# Mutating a minibinder against a Streptomyces tail terminator

The target is the tail terminator from Streptomyces.

Target sequence: MSFLPDVVDGLARLLDEQDIGTYRPDGLYAEGETAITDTVMPEAPDRAIVLTAYPVQESATLTDTVLAVQVRTRAGPDPREAAALDDDVFAVLQSLGPRTFGSARVSLIYRFSAASLGTDANGRHERTSNYRVRAHRPHPRLE

Starting binder: SEEFEEELEELQEEFQEILAEFEENYNSTYARSGSERLRESWLRKREEPIEYYEESIEEVLAQQ

The two are predicted to dock like this:
């Protein structure tokens, strides 16, 4: 299903465009970058924003879909760094105006949960924020 | 045609559902917080989906 990947790709590119991080879907990340990735938390660099989309509700008779996108943010051992990164993501995504990402028309996005995940094996602090996303298939009469 | 009318109604229903969910999110968030600044920000953001759907509906009507 290209629908979920298109939503993630669109949000990741948007975060890159806003200079929150760097999205390299087919490439490698350099030391010092903030990596934006789909699903997989990279071993490096320390600073990462990982987007994972999953369905919450689908209508069998409508093009309307309720998705969630988990945003995991990681930085160094100072928990304030991951918190700042999480806040930067929120500033871009919260109440984002309607737009199209590939095959998906996204009409509403808002955060419904956020929490600290503690530290990983390397002492890097991690947070999670989850966003509700209303998304629709293309309308037959719209581009 | 009947197909055209169904497709237009689908978009109008989508619009109403999105606005209702936007307002429900506002009520659950801002009614508890009491922050006037957040309320004003939320109300300004509400204009974006309204404009989007009104323009989309007009575009569909132009294909009649």
């Amino acid at each position: 299903m290209s629908f979920l990947p298109d939503v993630v790709d669109g949000l990741a590119r948007l975060l890159d465009e806003q200079d929150i991080g760097t999205y390299r879907p087919d490439g490698l990340y350099a030391e010092g970058e903030t990596a934006i990735t789909d699903t997989v938390m990279p071993e490096a660099p320390d600073r990462a924003i990982v987007l994972t989309a999953y369905p919450v509700q689908e209508s069998a008779t409508l093009t309307d879909t309720v998705l969630a996108v988990q945003v995991r943010t990681r930085a160094g051992p100072d928990p304030r760094e991951a918190a700042a990164l999480d806040d930067d993501v929120f500033a871009v995504l919260q109440s984002l105006g309607p737009r199209t990402f590939g095959s998906a028309r996204v009409s509403l996005i808002y955060r419904f949960s956020a929490a600290s995940l503690g530290t990983d094996a390397n002492g890097r602090h991690e947070r999670t924020s989850n966003y509700r996303v209303r998304a629709h298939r293309p309308h037959p009469r719209l581009e | 045609s009947e197909e055209f009318e169904e497709e237009l109604e689908e978009l109008q229903e989508e619009f109403q559902e999105i606005l209702a969910e936007f307002e429900e999110n506002y009520n659950s968030t801002y009614a508890r917080s009491g922050s006037e600044r957040l309320r004003e920000s939320w109300l300004r953001k509400r204009e974006e989906p309204i404009e989007y759907y009104e323009e989309s509906i007009e575009e569909v009507l132009a294909q009649q």

All structures and binding outcomes here are computed predictions, not measurements.

Round 1. Glu21Ile/Asn25Gln is predicted to hurt binding badly relative to the starting design, our first reference. The binder's Glu21, on helix 1, lies against the target's Leu108, hydrogen-bonds to its Tyr110 and forms a salt bridge with its Arg134. Asn25 also touches that tyrosine. The variant has no reliable pose to inspect, but isoleucine can make neither of Glu21's polar bonds, a plausible cost.

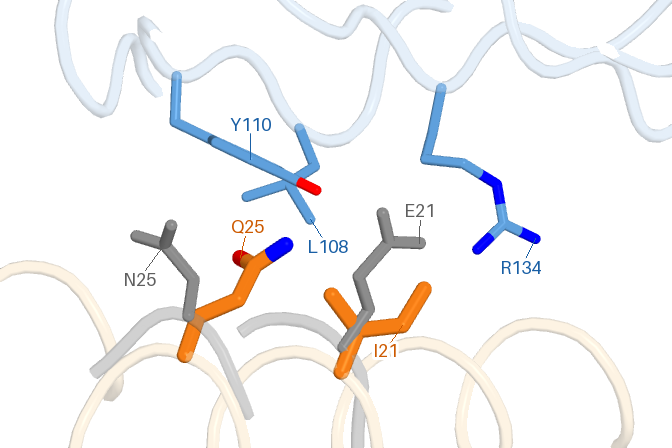
Glu21Ile/Asn25Gln overlaid on the reference pose near target Leu108, Tyr110 and Arg134, with old side chains gray, new ones orange and target residues blue. The close-ups each come from a single predicted structure, whose polar contacts are dashed; the discussion ignores those that don't recur across predictions.

Round 2. In the Phe4Val/Glu14Gln/Glu21Asp variant, the binder's predicted hold is much weaker, and its placement is uncertain. In the reference, Phe4 rests on the target's Arg141 and Glu14 pairs with its Arg105. Valine is smaller, glutamine is uncharged, and aspartate has less reach than Glu21, so any of them could contribute.

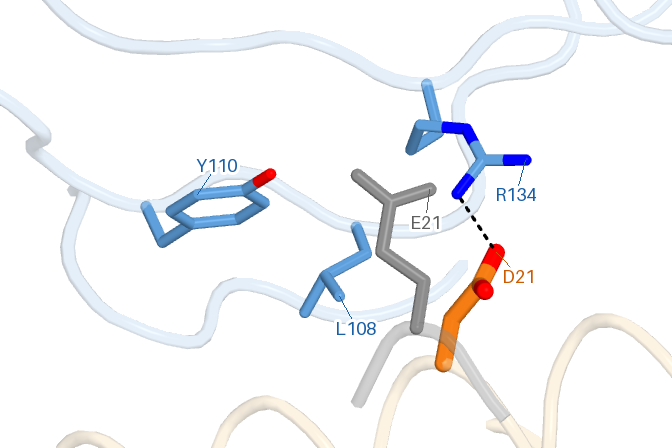
Glu21Asp with target Leu108, Tyr110 and Arg134.

Round 3. With Tyr52Met/Ser56Ile, the binder is expected to bind far less strongly. Both positions are on helix 2, where Tyr52 meets the target's Pro98 and Ser56 meets its Leu142. Losing a flat ring or adding a bulky branch might spoil that fit, though no dependable pose emerges to show it.

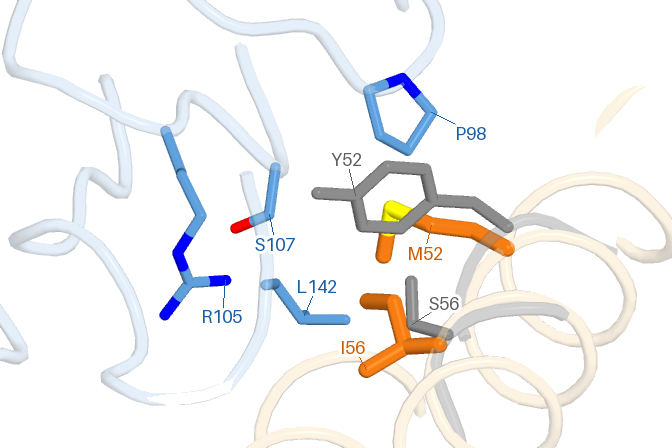
Tyr52Met/Ser56Ile overlaid on the reference pose near target Pro98 and Leu142.

Round 4. Glu21Gln/Tyr53Phe/Glu59Val makes predicted binding much weaker, with no settled pose. Glutamine keeps Glu21's shape but lacks the charge to pair with the target's Arg134. The binder also loses the hydroxyl of Tyr53, a residue touching the target's Ser107, and shortens position 59 beside the target's Leu142. These effects cannot be separated.

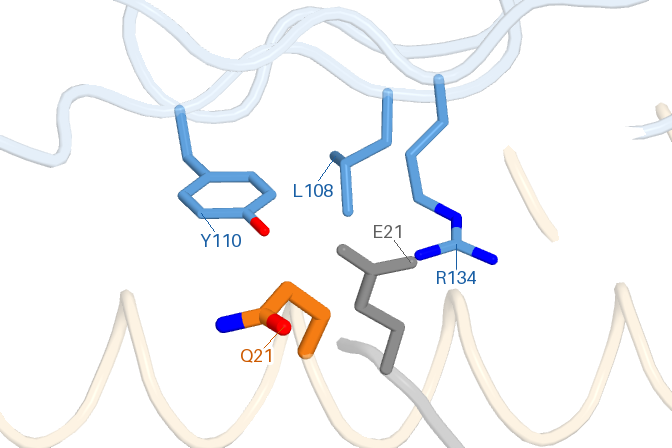
Glu21Gln with target Leu108, Tyr110 and Arg134.

Round 5. The bottom line on Phe22Tyr/Pro49Glu is poorer predicted binding. The binder's Phe22 and Pro49 sit against the target's Leu108 and Pro98, respectively. Both mutations bring polar groups to nonpolar contacts, which may be unfavorable, but the variant cannot be placed with confidence.

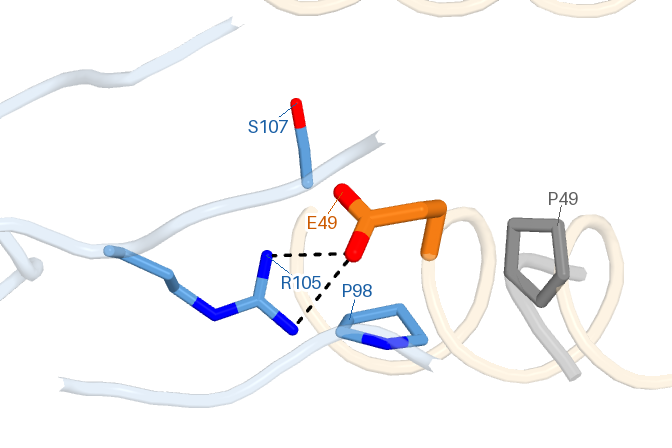
Pro49Glu with target Pro98, Arg105 and Ser107.

Round 6. Modelling Glu14Tyr/Glu17Asn/Asn25Ile shows a large loss of binding and no clear pose. The binder's Glu14 and Glu17 form salt bridges with the target's Arg105 and Arg134, which neutral replacements cannot do. Any relief from removing Glu17's charge near the target's Asp64 appears insufficient, and the effect of isoleucine beside its Tyr110 is unknown.

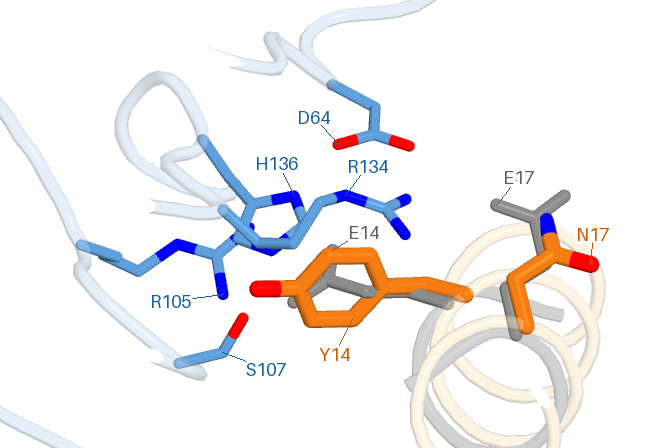
Glu14Tyr/Glu17Asn overlaid on the reference pose near target Asp64, Arg105, Arg134 and His136.

Round 7. In the Glu7Ala/Ile18Met variant, the modelled grip is far weaker. The binder's Glu7 engages the target loop from His139 to Arg141, including a salt bridge to the arginine, while Ile18 nestles among the target's Ser107, Arg134 and His136. Alanine drops the charge, and flexible methionine may fill that space less well. Without a trustworthy pose, both remain guesses.

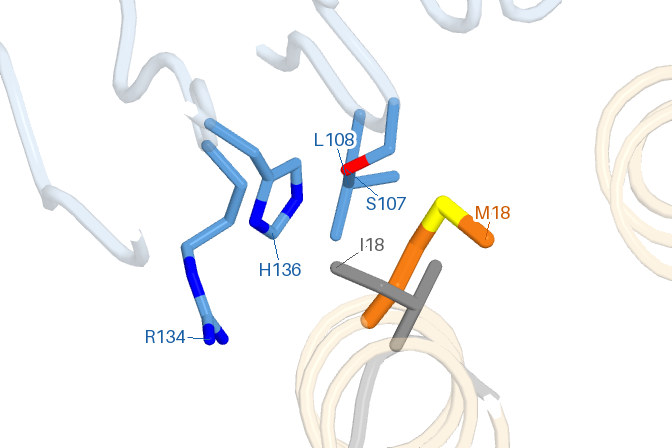
Ile18Met overlaid on the reference pose near target Ser107, Leu108, Arg134 and His136.

Round 8. Given Leu11Ser/Phe22Met, the binder is predicted to bind less strongly, in no well-defined position. Its Leu11 covers the target's His139 and Leu142, and its Phe22 covers the target's Leu108. A small polar serine and a ringless methionine would probably bury less of these surfaces.

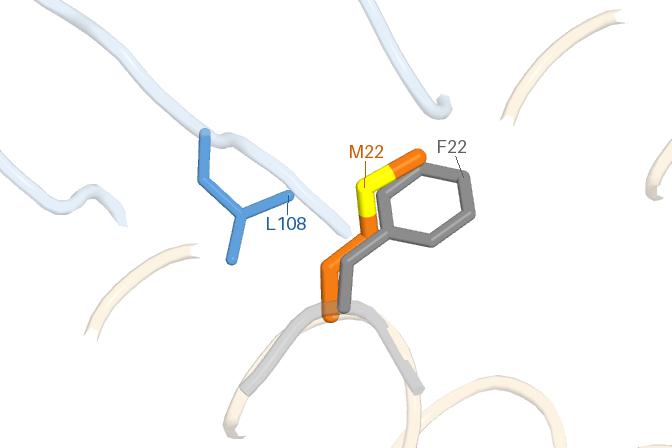
Phe22Met overlaid on the reference pose near target Leu108.

Round 9. Phe22Tyr/Tyr52Leu/Ser56Ala weakens computed binding sharply and leaves the pose unresolved. It adds a hydroxyl by the target's Leu108, removes the ring by its Pro98 and removes a hydroxyl by its Leu142. Changes at binder positions 22 and 52 have accompanied losses before, but always alongside other mutations.

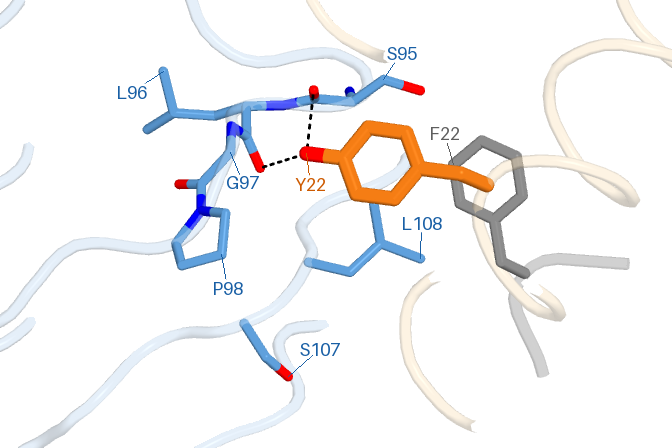
Phe22Tyr with target Ser107, Leu108 and the stretch from Ser95 to Pro98.

Round 10. The verdict on Glu14Lys/Glu48Lys/Tyr53Met is much poorer predicted binding, with no convincing pose. Lysine at binder position 14 would face the target's Arg105 with a like charge. Glu48's hydrogen bond to the backbone of target Gly97 is also at stake, as is Tyr53's contact with target Ser107. Repulsion is a reasonable suspect, though unproven.

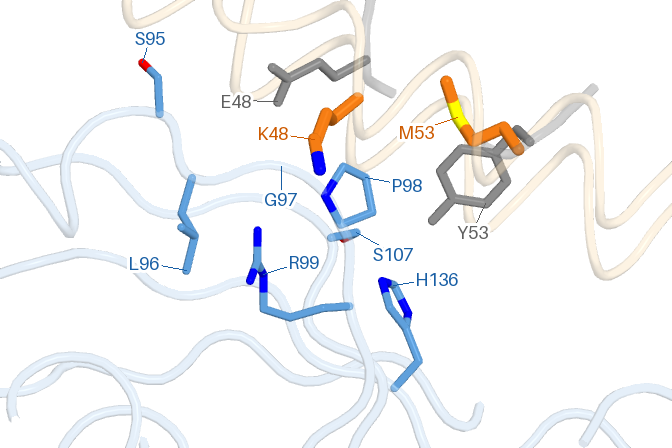
Glu48Lys/Tyr53Met overlaid on the reference pose near target Gly97, Pro98 and Ser107.

Round 11. Asn25Gln/Ser41Leu/Pro49Leu is computed to help binding greatly, and the variant becomes the reference. Gln25 still touches the target's Tyr110. Leu41 reaches the target's Ser95, where serine had no steady partner, while Leu49 only grazes its Pro98 and Ser107. Elsewhere, the binder's Ile18 gains contact with target Leu108, Trp42 with target Tyr110, and Lys45 hydrogen-bonds to the backbone of target Ile109. Glu48 lets go of target Gly97. Replacing proline may steady helix 2, since proline lacks the backbone NH that helices use, but the credit belongs to the set.

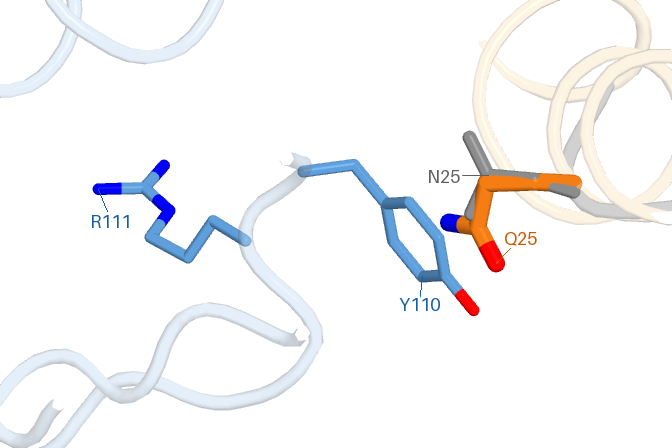
Asn25Gln with target Tyr110 and Arg111.

Round 12. In the Trp42Met/Glu59Lys variant, the predicted hold is about the same, so the reference stays. Met42 contacts the target's Gln94 and Ser95, whereas tryptophan leaned on its Tyr110, and the binder's Leu41 loses Ser95. Lys59 touches the target's Leu142 just as glutamate did. This looks like an even exchange of contacts.

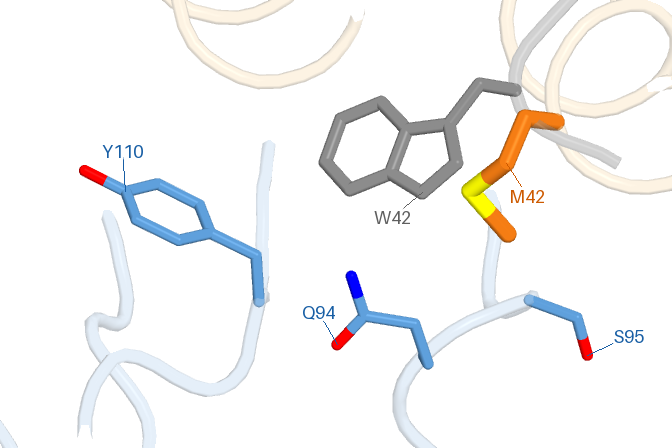
Trp42Met with target Gln94, Ser95 and Tyr110.

Round 13. Carrying Glu7Tyr/Gln25Trp, the binder is expected to bind far less strongly and finds no reliable pose. Tyrosine cannot keep Glu7's salt bridge to the target's Arg141, and tryptophan may be too large for Gln25's place against the target's Tyr110.

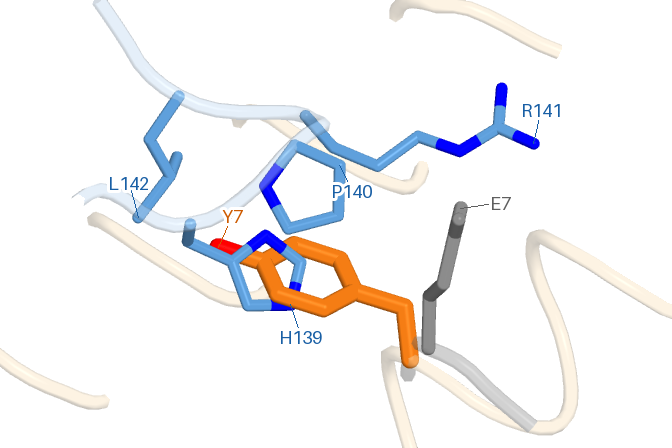
Glu7Tyr overlaid on the reference pose near target His139, Pro140, Arg141 and Leu142.

Round 14. Leu41Phe/Glu59Arg makes modelled binding much weaker and shifts the binder to a different pose. Position 41 leaves the target's Ser95 for its Leu14, Gln18, Val92 and Leu96, while position 59 loses its Leu142 and finds no steady partner. The new phenylalanine is well surrounded, but one residue's contacts say little about the whole interface.

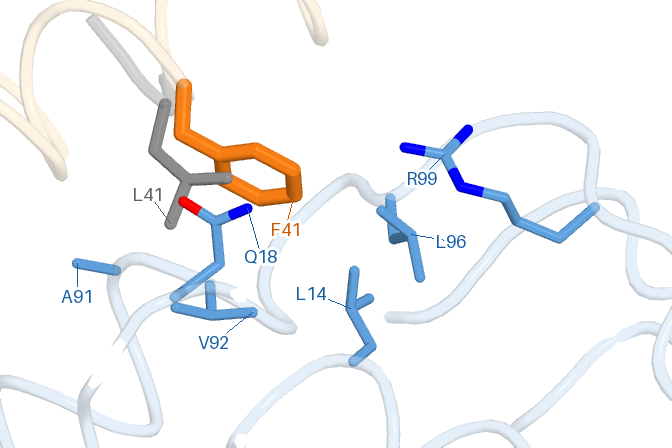
Leu41Phe in the variant's pose, with the reference binder overlaid, near target Leu14, Gln18, Val92 and Leu96.

Round 15. The result for Trp42Met/Ser56Ala is improved predicted binding, and this becomes the reference. Met42 again moves from the target's Tyr110 to its Gln94 and Ser95. Ala56 keeps the contact with target Leu142 and adds Arg141. The binder's Tyr52 gains target Leu142 and Glu143, and Lys45 gains target Leu96, although Phe4 loses target Arg141 and Glu7 loses target His139 and Pro140. Small, helix-friendly alanine may let helix 2 settle closer to this loop. Context seems to matter, since Ser56Ala was also part of round 9's loss.

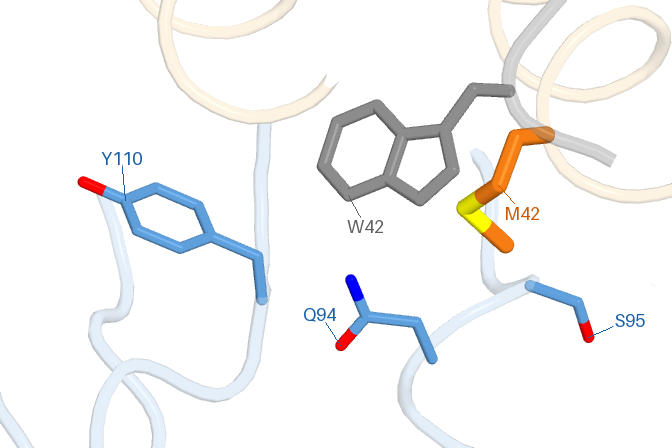
Trp42Met with target Gln94, Ser95 and Tyr110.

Round 16. When modelled, Glu21Ile/Leu38Met/Glu59Lys hurts binding. Ile21 still touches the target's Leu108 and Tyr110, but the hydrogen bond and the Arg134 salt bridge are gone. Position 38 moves from target Phe90 to Ala91. Glu59 pairs with the target's Arg141 in this reference, and lysine trades that for contact with Leu142. The binder's Phe4 and Glu7 recover their earlier contacts, while Lys45 loses target Leu96 and Ile109. The lost polar bonds probably outweigh the gains.

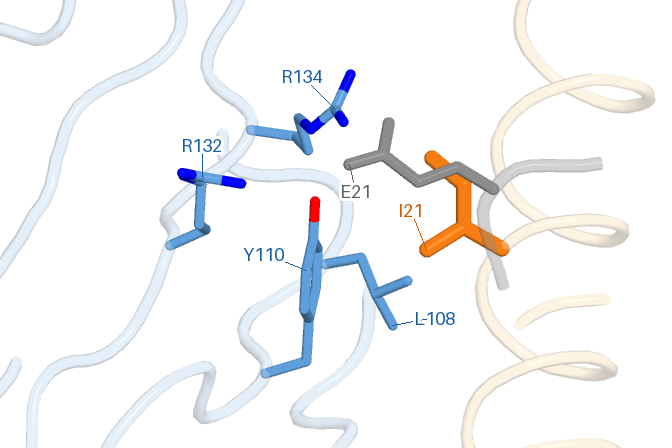
Glu21Ile with target Leu108, Tyr110, Arg132 and Arg134.

Round 17. In the Glu21Ile/Glu47Ala variant, the computed hold is weaker. Binder position 47 has no steady target contact before or after, which points to Ile21 and its missing bonds to the target's Tyr110 and Arg134. An indirect effect of Ala47 remains possible. The binder's Lys45 also shifts from the backbone of target Ile109 to that of Ala91 and Val92.

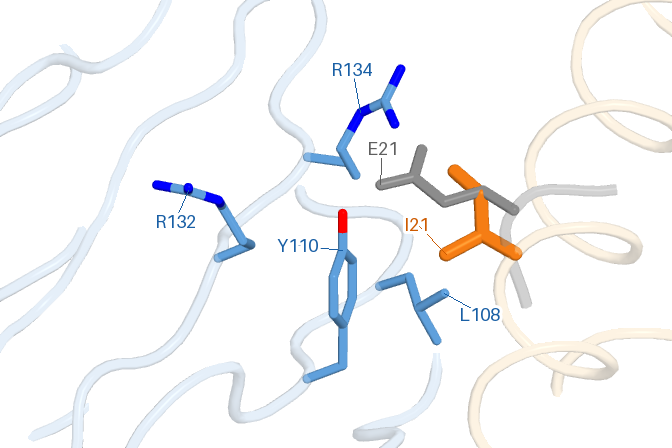
Glu21Ile with target Leu108, Tyr110, Arg132 and Arg134.

Round 18. With Glu21Ile/Glu59Lys/Val60Leu, the binder is predicted to bind less strongly. Ile21 again gives up glutamate's polar bonds, and Lys59 loses the salt bridge to target Arg141, only brushing Leu142. Leu60 touches that arginine as valine did. New contacts, including a hydrogen bond from the binder's Glu7 to the backbone of target Arg141, apparently do not compensate.

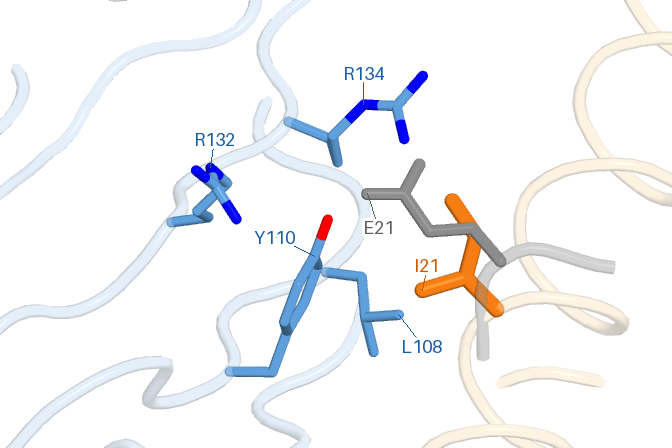
Glu21Ile with target Leu108, Tyr110, Arg132 and Arg134.

Round 19. The bottom line on Ile18Thr/Arg32Glu/Glu59Lys is much poorer predicted binding. The smaller Thr18 keeps the target's Ser107 and Leu108 but no longer reaches its Arg134. Lys59 forfeits the salt bridge to target Arg141, and the binder's Lys45 again loses target Leu96 and Ile109. Position 32, in the binder's loop, has no steady target contact either way. Looser packing around Arg134 may add to the cost of the lost charge pair.

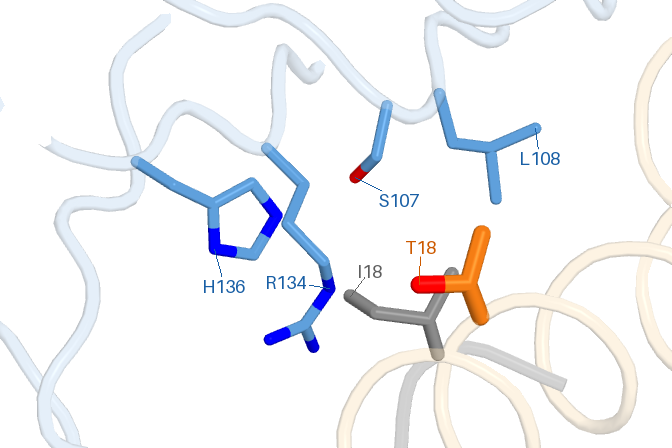
Ile18Thr with target Ser107, Leu108, Arg134 and His136.

The best design is the reference from round 15, carrying Asn25Gln/Ser41Leu/Trp42Met/Pro49Leu/Ser56Ala. It has a confidently modelled interface and is predicted to bind far better than the starting design.

Final binder: SEEFEEELEELQEEFQEILAEFEEQYNSTYARSGSERLRELMLRKREELIEYYEEAIEEVLAQQ

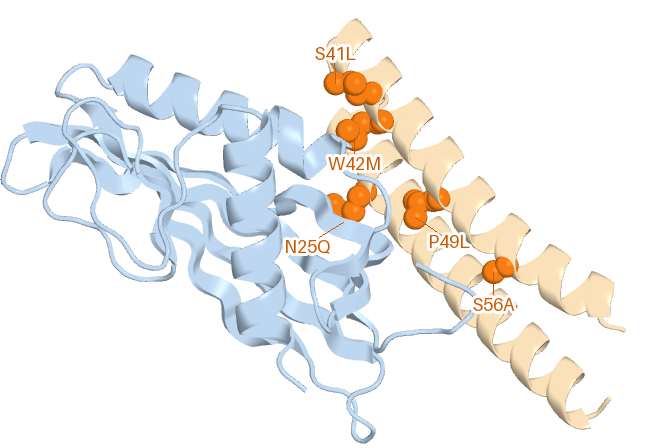
The final complex, with the target pale blue, the binder pale orange and side chains that differ from the start shown as orange spheres.

On helix 1, the predictions favor glutamates facing the target's arginines: Glu7 with Arg141, Glu14 with Arg105, and Glu17 and Glu21 with Arg134. The evidence is strongest for Glu21, which also hydrogen-bonds to the target's Tyr110. Among these acids, the binder's hydrophobic Leu11, Ile18 and Phe22 cover the target's Leu142 and Leu108, with Gln25 beside its Tyr110.

On helix 2, they favor the flexible, nonpolar Leu41 and Met42 near the target's Ser95, Lys45 reaching the backbone of its Gln94 and Ile109, and Leu49 with aromatic Tyr52 against its Pro98. A small Ala56 and an acidic Glu59 suit the target's Arg141 and Leu142.

The predictions argue against neutralizing or reversing the helix 1 charges, shrinking binder positions 11 and 18, removing the rings at 22 and 52, or putting large aromatics at 25 and 41. Every round changes several residues, so these preferences are inferences from combinations.